# Reshaping a nanobody against a Microviridae DNA binding protein

The target is a DNA binding protein, or possibly one domain of it, from an unclassified member of the Microviridae. The binder is a 118-residue nanobody, numbered straight along its chain rather than by an antibody scheme. All the structures and binding outcomes here are computed, and none has been measured in the lab.

Target sequence: MILKVFTVYDSKVEAFLPPFFMKSKGEAVRGFTEVCNDSKSNFFKYPEDYTLFEVGSFDDATGKFDLHKTLVSIGLGVEFKKVADAKA

Starting design: QVKLEESGGGLVQAGGSLRLSCAASGRTSIIYEVGWFRQTPGKERELVAAIQISSGYTHYADSVKGRFTISRDNAKSTVYLQMNSLKPEDTAVYYCAARRLFDSGVYWGPGTQVTVSS

A model of the two together, with the target as the first chain:
């Protein structure tokens, strides 16, 4: 099974959060979007500080990572808050 | 926030089966892992089984391997524990627990009693 590897950069701390693994980019984006629209999270409070990146992939059959040459930016937290504006 | 609610507990004779359900509501897409724990009076909670939501990887305590199966229905945001060949020593309160993405915190359900009579 190939898992994709993701992380989040926190520009105020100038450091990356611990990486996490998903089967797809779509799952990572959905999870990041949810937390950016959770009023109790720092991602909601300071969405300009957090950037989602794709790091590469991990193959559980070989134990090997296939890393991107450079981290691939998926998006900044502010770009995802618009999705949570419900007219309900 | 994530809210968990267990169901399916009860009284069953040894050798019987039960299926527990853990229904999740709220911000469920940030759930990374769900586990079942059990506790008897005077003892610590012990992990029974766990499933990683994205990968589908499972883990079982040695005492339940081959008898219990954990599974997930993504459409219903529900995790199941199928308990077969139940023994009196499986008697406990069973708790569902979830770990969130980006947070080391754990959400716990209120628990459901399983009683296996001999």
């Amino acid at each position: 099974m190939i898992l994709k590897v993701f992380t989040v950069y926190d520009s105020k701390v100038e450091a990356f959060l611990p990486p996490f693994f998903m089967k797809s980019k779509g799952e990572a984006v959905r999870g990041f979007t949810e937390v950016c629209n959770d009023s109790k999270s720092n991602f909601f409070k300071y969405p300009e500080d957090y950037t989602l990146f794709e790091v590469g992939s991990f193959d559980d059959a070989t134990g090997k990572f296939d890393l991107h040459k450079t981290l691939v930016s998926i998006g900044l937290g502010v770009e995802f808050k618009k999705v949570a504006d419900a007219k309900a | 926030q994530v809210k968990l609610e267990e169901s399916g507990g009860g009284l069953v004779q040894a050798g019987g089966s039960l299926r527990l359900s853990c229904a999740a509501s709220g911000r469920t897409s940030i759930i990374y892992e769900v586990g079942w724990f059990r506790q008897t009076p005077g003892k610590e909670r012990e992990l029974v089984a766990a499933i990683q939501i994205s990968s589908g990887y499972t883990h079982y305590a040695d005492s339940v391997k081959g008898r219990f199966t954990i599974s997930r229905d993504n459409a219903k945001s529900t995790v199941y524990l199928q308990m077969n060949s139940l023994k009196p020593e499986d008697t406990a309160v069973y708790y569902c627990a979830a770990r969130r993405l980006f947070d080391s915190g754990v959400y716990w359900g209120p628990g459901t009693q399983v009683t296996v009579s001999s």

The starting design engages the target with all three CDR loops. CDR1 lies along a helix, with R27, S29 and I30 gathered around the target's E34, while Y32 touches the target's M22. In CDR2, S54 hydrogen-bonds to the target's K23 backbone and E27, and S55 and Y57 reach the target's L3, with Y57 also bonding to D60. In CDR3, R100 forms a salt bridge with the target's D38, and L101 and F102 settle into a hydrophobic patch between helix and strands. Each trial alters the working design, meaning the best so far, and is compared with it.

Trial 1. R to W at position 27 is paired with F to S at position 102. The CDR1 arginine forms a salt bridge with the target's E34 and bonds to the backbone of E34 and N37, while the CDR3 phenylalanine nestles among the target's V8, F20, F32, V35 and F43. The variant comes out far behind in the prediction and is dropped. The model cannot place it reliably on the target. Stripping a ring from a hydrophobic pocket is a plausible cause, but the lost salt bridge could contribute too.

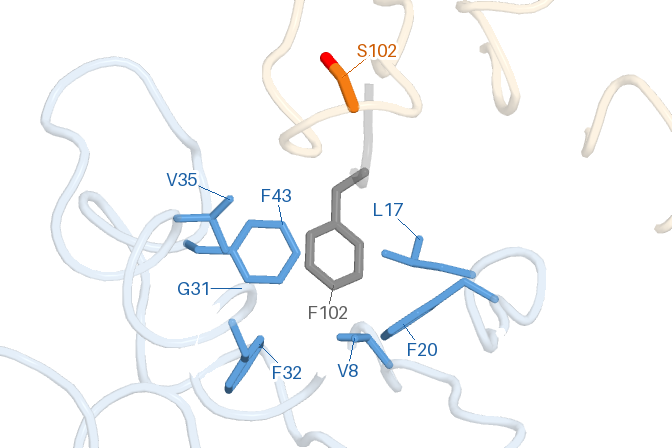
F to S at position 102 among target residues including V8, F20, F32 and F43, with the old side chain gray, the new one orange and the target's residues blue. These views use one predicted model apiece and draw its polar contacts as dashes; the text goes by what most predictions agree on, which may be fewer bonds.

Trial 2. S to D at position 54 changes the CDR2 residue that touches the target's M22 and hydrogen-bonds to E27 and the K23 backbone. Predicted affinity decreases sharply, so serine stays. No dependable binding geometry emerges. Aspartate probably suffers from bringing a negative charge next to the target's E27, and it has no hydroxyl to donate a hydrogen bond.

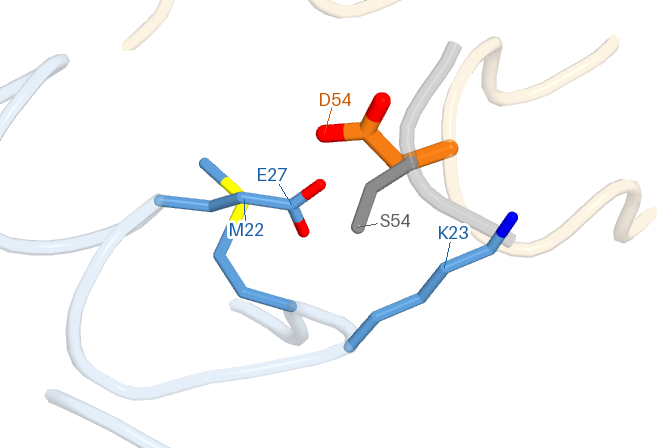
S to D at position 54, with the target's M22, K23 and E27.

Trial 3. S to V at position 54 puts a small nonpolar side chain at the same spot beside the target's M22, K23 and E27. This version ranks worse and is set aside. Its placement is again uncertain. Since valine is uncharged, repulsion cannot be the whole story here, and the two trials together suggest that serine's compact hydroxyl is what suits the site.

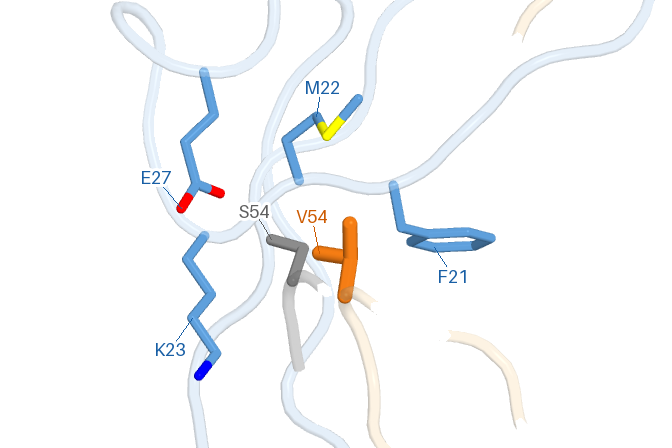
V in place of S at position 54, near the target's F21, M22, K23 and E27.

Trial 4. F to Y at position 102 adds a hydroxyl to the ring in the target's hydrophobic pocket. Predicted affinity is about the same, and the working design keeps phenylalanine. Tyrosine holds on to the target's V8, F20 and F43, trades F32 and V35 for L17 and P18, and hydrogen-bonds to the P18 backbone. Elsewhere, the binder's R27 loses its bonds to the target's backbone. The gains and losses appear to cancel.

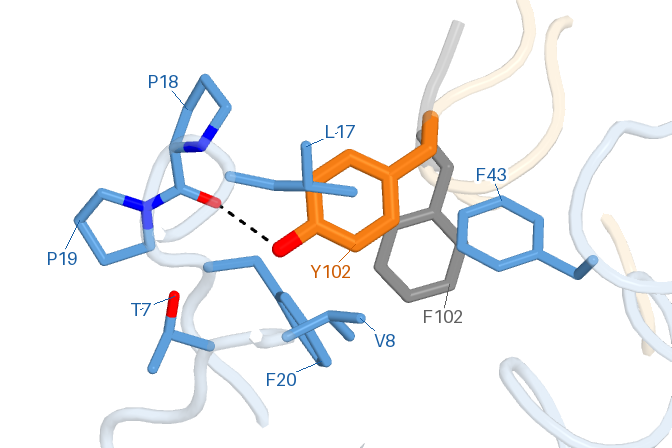
F to Y at position 102, with the target's V8, L17, P18, F20 and F43 among the residues drawn.

Trial 5. Y to L at position 32 comes with S to Q at position 54. Both old residues touch the target's M22, and the serine also makes its hydrogen bonds to K23 and E27. By the model, the variant is less likely to bind, and neither substitution is kept. There is no trustworthy complex to inspect. Glutamine may be too long for serine's niche, though its effect cannot be separated from the loss of the tyrosine.

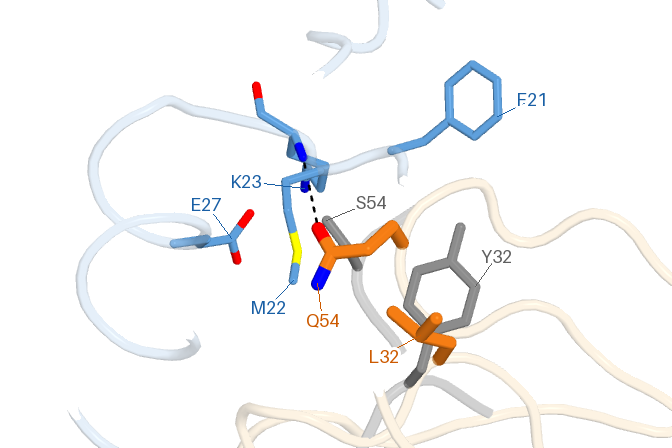
S to Q at position 54 and Y to L at position 32, beside the target's F21, M22, K23 and E27.

Trial 6. S to N at position 29 and I to S at position 30 alter neighbors in CDR1. The serine touches the target's R30 and hydrogen-bonds to E34, and the isoleucine rests against E34. Predicted affinity increases greatly, and this becomes the working design. N29 still touches both target residues and bonds to E34 through its backbone, while S30 bonds to E34 through both backbone and side chain. Surrounding a carboxylate with hydrogen-bond donors probably suits it better than a greasy neighbor does, but the credit belongs to the pair.

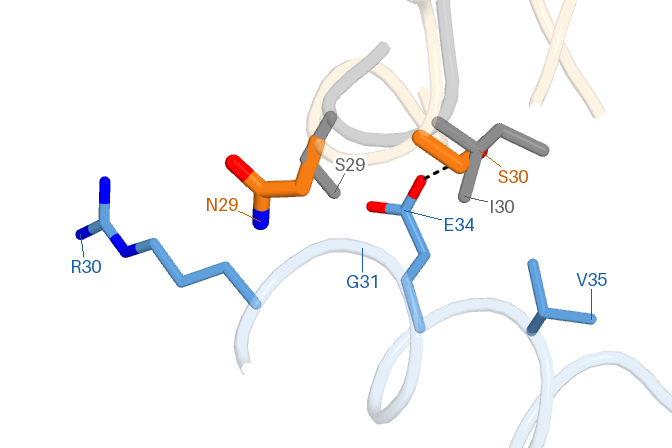
S to N at position 29 and I to S at position 30, along the target's R30, G31, E34 and V35.

Trial 7. S to K at position 55 lengthens and charges a CDR2 residue that touches the target's L3. The design is predicted to bind far more weakly, and lysine is rejected. The model finds no convincing way to seat it. A positive charge may be unwelcome on a surface that combines hydrophobic M1 and L3 with the target's own K23.

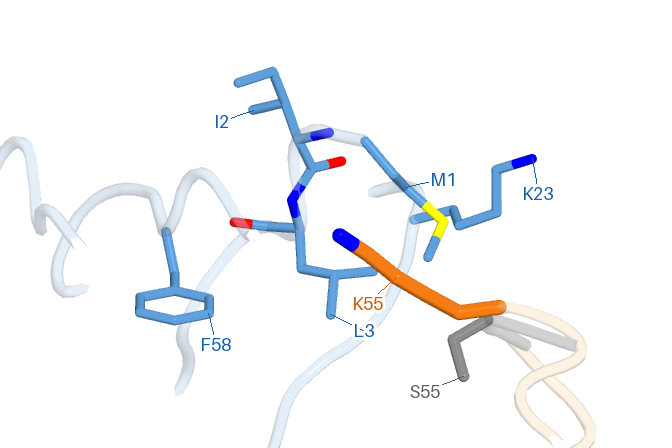
S to K at position 55, overlaid on the earlier design's pose near the target's M1, L3 and K23.

Trial 8. This trial combines N to D at position 29, R to G at position 100 and L to I at position 101. The asparagine sits against the target's R30 and E34, the arginine pairs with D38, and the leucine touches F20, M22 and G31. The combination ranks far worse and is discarded. The binder moves on the target, and D29 gains a salt bridge with R30 but lies close to the equally negative E34. G100 makes no lasting contact, and I101 no longer reaches M22. The new salt bridge apparently cannot offset the rest, although no single substitution can be blamed.

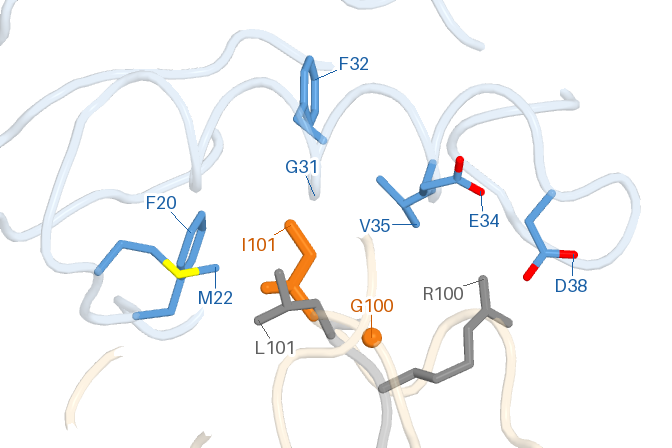
L to I at position 101 and R to G at position 100, with target residues including F20, M22, G31 and D38.

Trial 9. T to I at position 28 replaces a CDR1 residue that only grazes the target's E34. The variant comes out ahead in the prediction and takes over as the working design. I28 bonds to E34 through its backbone, and the binder's Y32 now lies against the target's F20 and M22. The isoleucine side chain makes no evident contact of its own, so it may help indirectly, by changing how the loop sits.

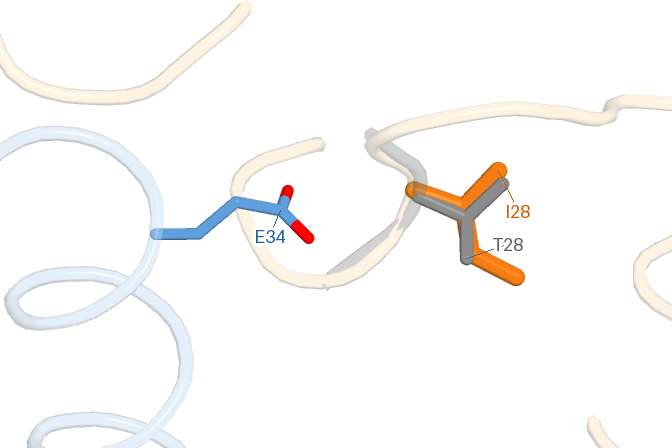
T to I at position 28, next to the target's E34.

Trial 10. The substitutions are R to S at position 27, S to Y at position 55 and F to L at position 102. The arginine currently forms a salt bridge with the target's D38 and contacts E34 and N37, the serine touches L3, and the phenylalanine occupies the hydrophobic pocket. This design is predicted to bind more tightly, and all three are carried forward. Y55 spreads across the target's M1, L3, F21 and K23, and L102 retains V8, F20, F32 and F43. The target's V35 now meets the binder's S104, while S27 touches only E34. The tyrosine's broad footprint is an appealing explanation for a gain despite lost CDR1 bonds, but it is not tested alone.

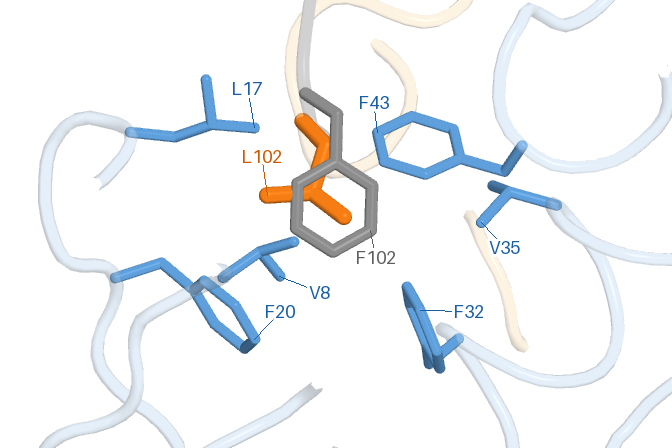
F to L at position 102, surrounded by the target's V8, L17, F20, F32, V35 and F43.

Trial 11. R to Y at position 100 changes the CDR3 residue that leans on the target's D38 and forms a salt bridge with it. Predicted affinity decreases, so arginine remains. Tyrosine merely brushes D38, and the binder's S104 loses touch with the target's V35. A neutral ring seems a poor replacement for the charge pairing.

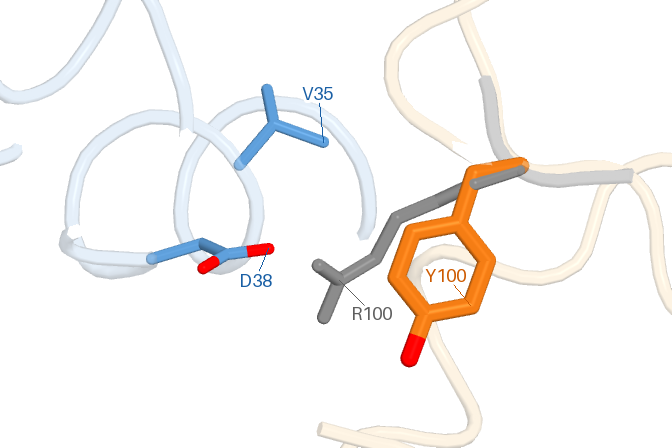
R to Y at position 100, with the target's V35 and D38.

Trial 12. L to R at position 101 joins L to D at position 102. The first leucine covers the target's F20, M22 and G31, and the second contacts V8, F20, F32 and F43. The model makes this variant much less likely to bind, and both leucines stay. It yields no credible arrangement on the target. The likely problem is the cost of pulling charged groups out of water and into a hydrophobic patch.

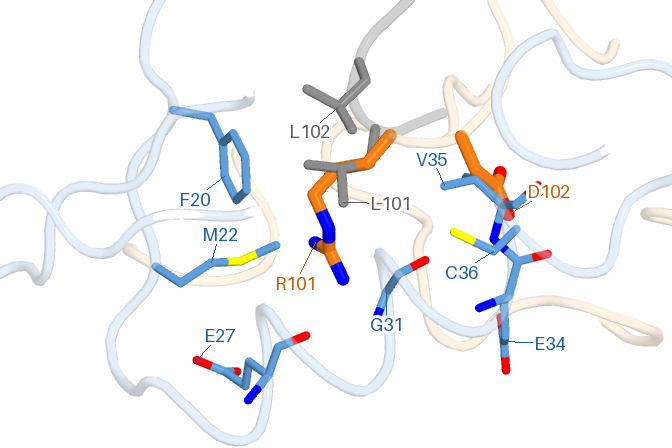
L to R at position 101 and L to D at position 102, overlaid on the earlier design's pose near the target's F20, M22, G31 and V35.

Trial 13. Y to V at position 32, Y to N at position 55 and L to V at position 102 touch each of the loops. Y32 lies on the target's F20 and M22 and bonds to the F21 backbone, Y55 covers M1, L3, F21 and K23, and L102 sits in the pocket. The result falls far behind in the prediction and is not kept. Where it would sit is unclear. Every substitution shrinks a side chain, so the combined loss of buried surface is a reasonable suspect.

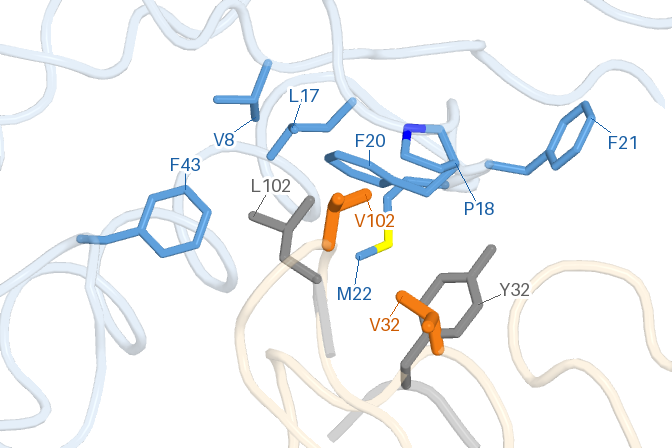
L to V at position 102 and Y to V at position 32, with target residues including V8, F20, F21, M22 and F43.

Trial 14. S to D at position 30 alters a CDR1 residue whose backbone bonds to the target's E34. It ranks worse, leaving serine in place. D30 touches the target's E34 and V35, but sets one carboxylate beside another, and the binder's N29 loses a hydrogen bond to E34. Repulsion probably disturbs the loop's grip on that glutamate.

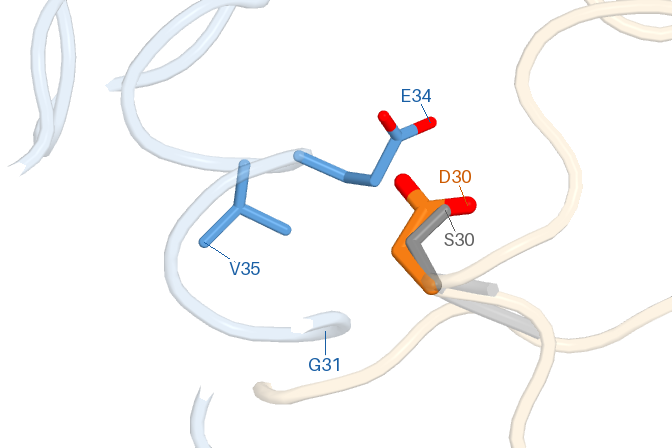
S to D at position 30, beside the target's G31, E34 and V35.

Trial 15. L to W at position 102 enlarges the side chain lodged among the target's V8, F20, F32 and F43. The variant is predicted to bind more weakly, and leucine is retained. Tryptophan keeps those contacts and adds the target's G31 and V35, but the neighboring L101 loses M22 and G31. Leucine, phenylalanine and tyrosine all seem to fit here, whereas the larger indole may crowd out the residue next to it.

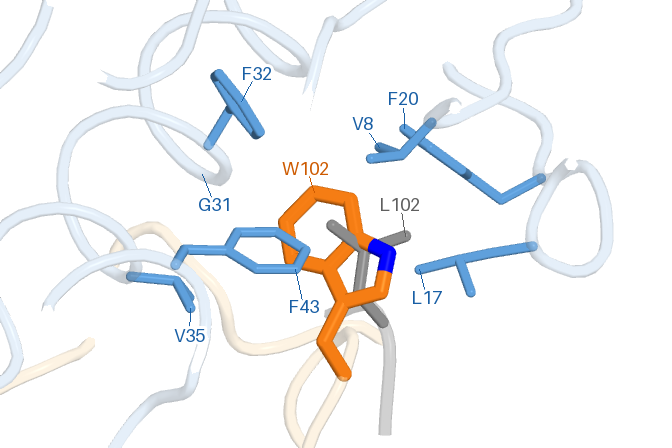
L to W at position 102, among the target's V8, F20, G31, F32, V35 and F43.

Trial 16. Y to F at position 32 is combined with L to F at position 102 and S to Y at position 104. The tyrosine touches the target's F20 and M22 and bonds to the F21 backbone, the leucine fills the pocket, and the serine touches V35. Predicted affinity decreases steeply, and the working design is unchanged. F102 makes the same pocket contacts as in the starting design, but neither the binder's F32 nor its Y104 holds a consistent contact. That points toward position 32 or 104, perhaps the missing tyrosine hydroxyl, without settling which.

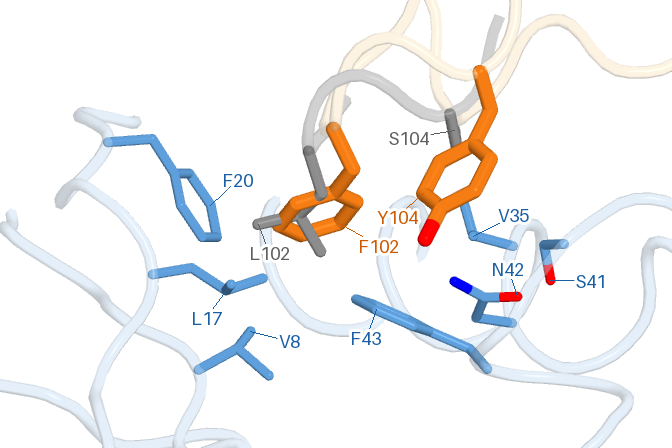
L to F at position 102 and S to Y at position 104, with target residues including V8, F20, V35 and F43.

The best design overall is the one from trial 10. It carries S27, I28, N29, S30, Y55 and L102, ranks far better than the starting design in the prediction, and has a confidently modelled interface.

Final design: QVKLEESGGGLVQAGGSLRLSCAASGSINSIYEVGWFRQTPGKERELVAAIQISYGYTHYADSVKGRFTISRDNAKSTVYLQMNSLKPEDTAVYYCAARRLLDSGVYWGPGTQVTVSS

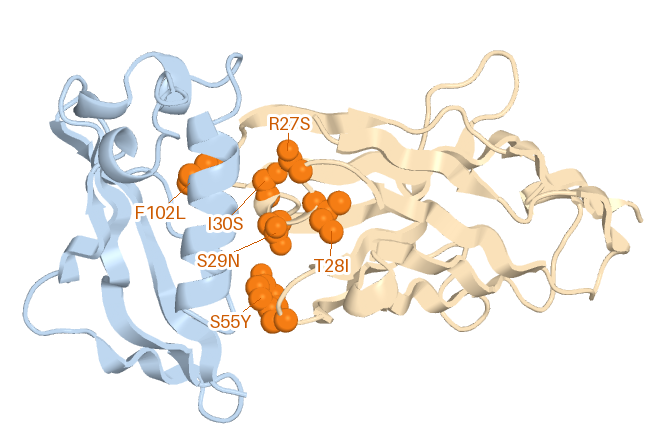
The final complex, with the target pale blue, the binder pale orange and the side chains that differ from the start as orange spheres.

For this target, the predictions favor hydrophobic side chains at binder positions 101 and 102, against the patch around the target's V8, F20, F32 and F43. Leucine serves at both, and position 102 also accepts phenylalanine or tyrosine. Tryptophan there ranks worse, as does every combination that makes position 102 smaller than leucine or charged.

Around that patch, the predictions favor arginine at position 100 for the target's D38, and small, neutral hydrogen-bond donors at positions 29 and 30 for E34, with isoleucine beside them at 28. Along the target's strands, they favor serine at 54 and tyrosines at 32 and 55, though the evidence for both tyrosines comes from combined substitutions. The choices to avoid are acidic side chains facing the target's E27 or E34, valine at 54, lysine at 55, and extra bulk that gains contacts at a neighbor's expense.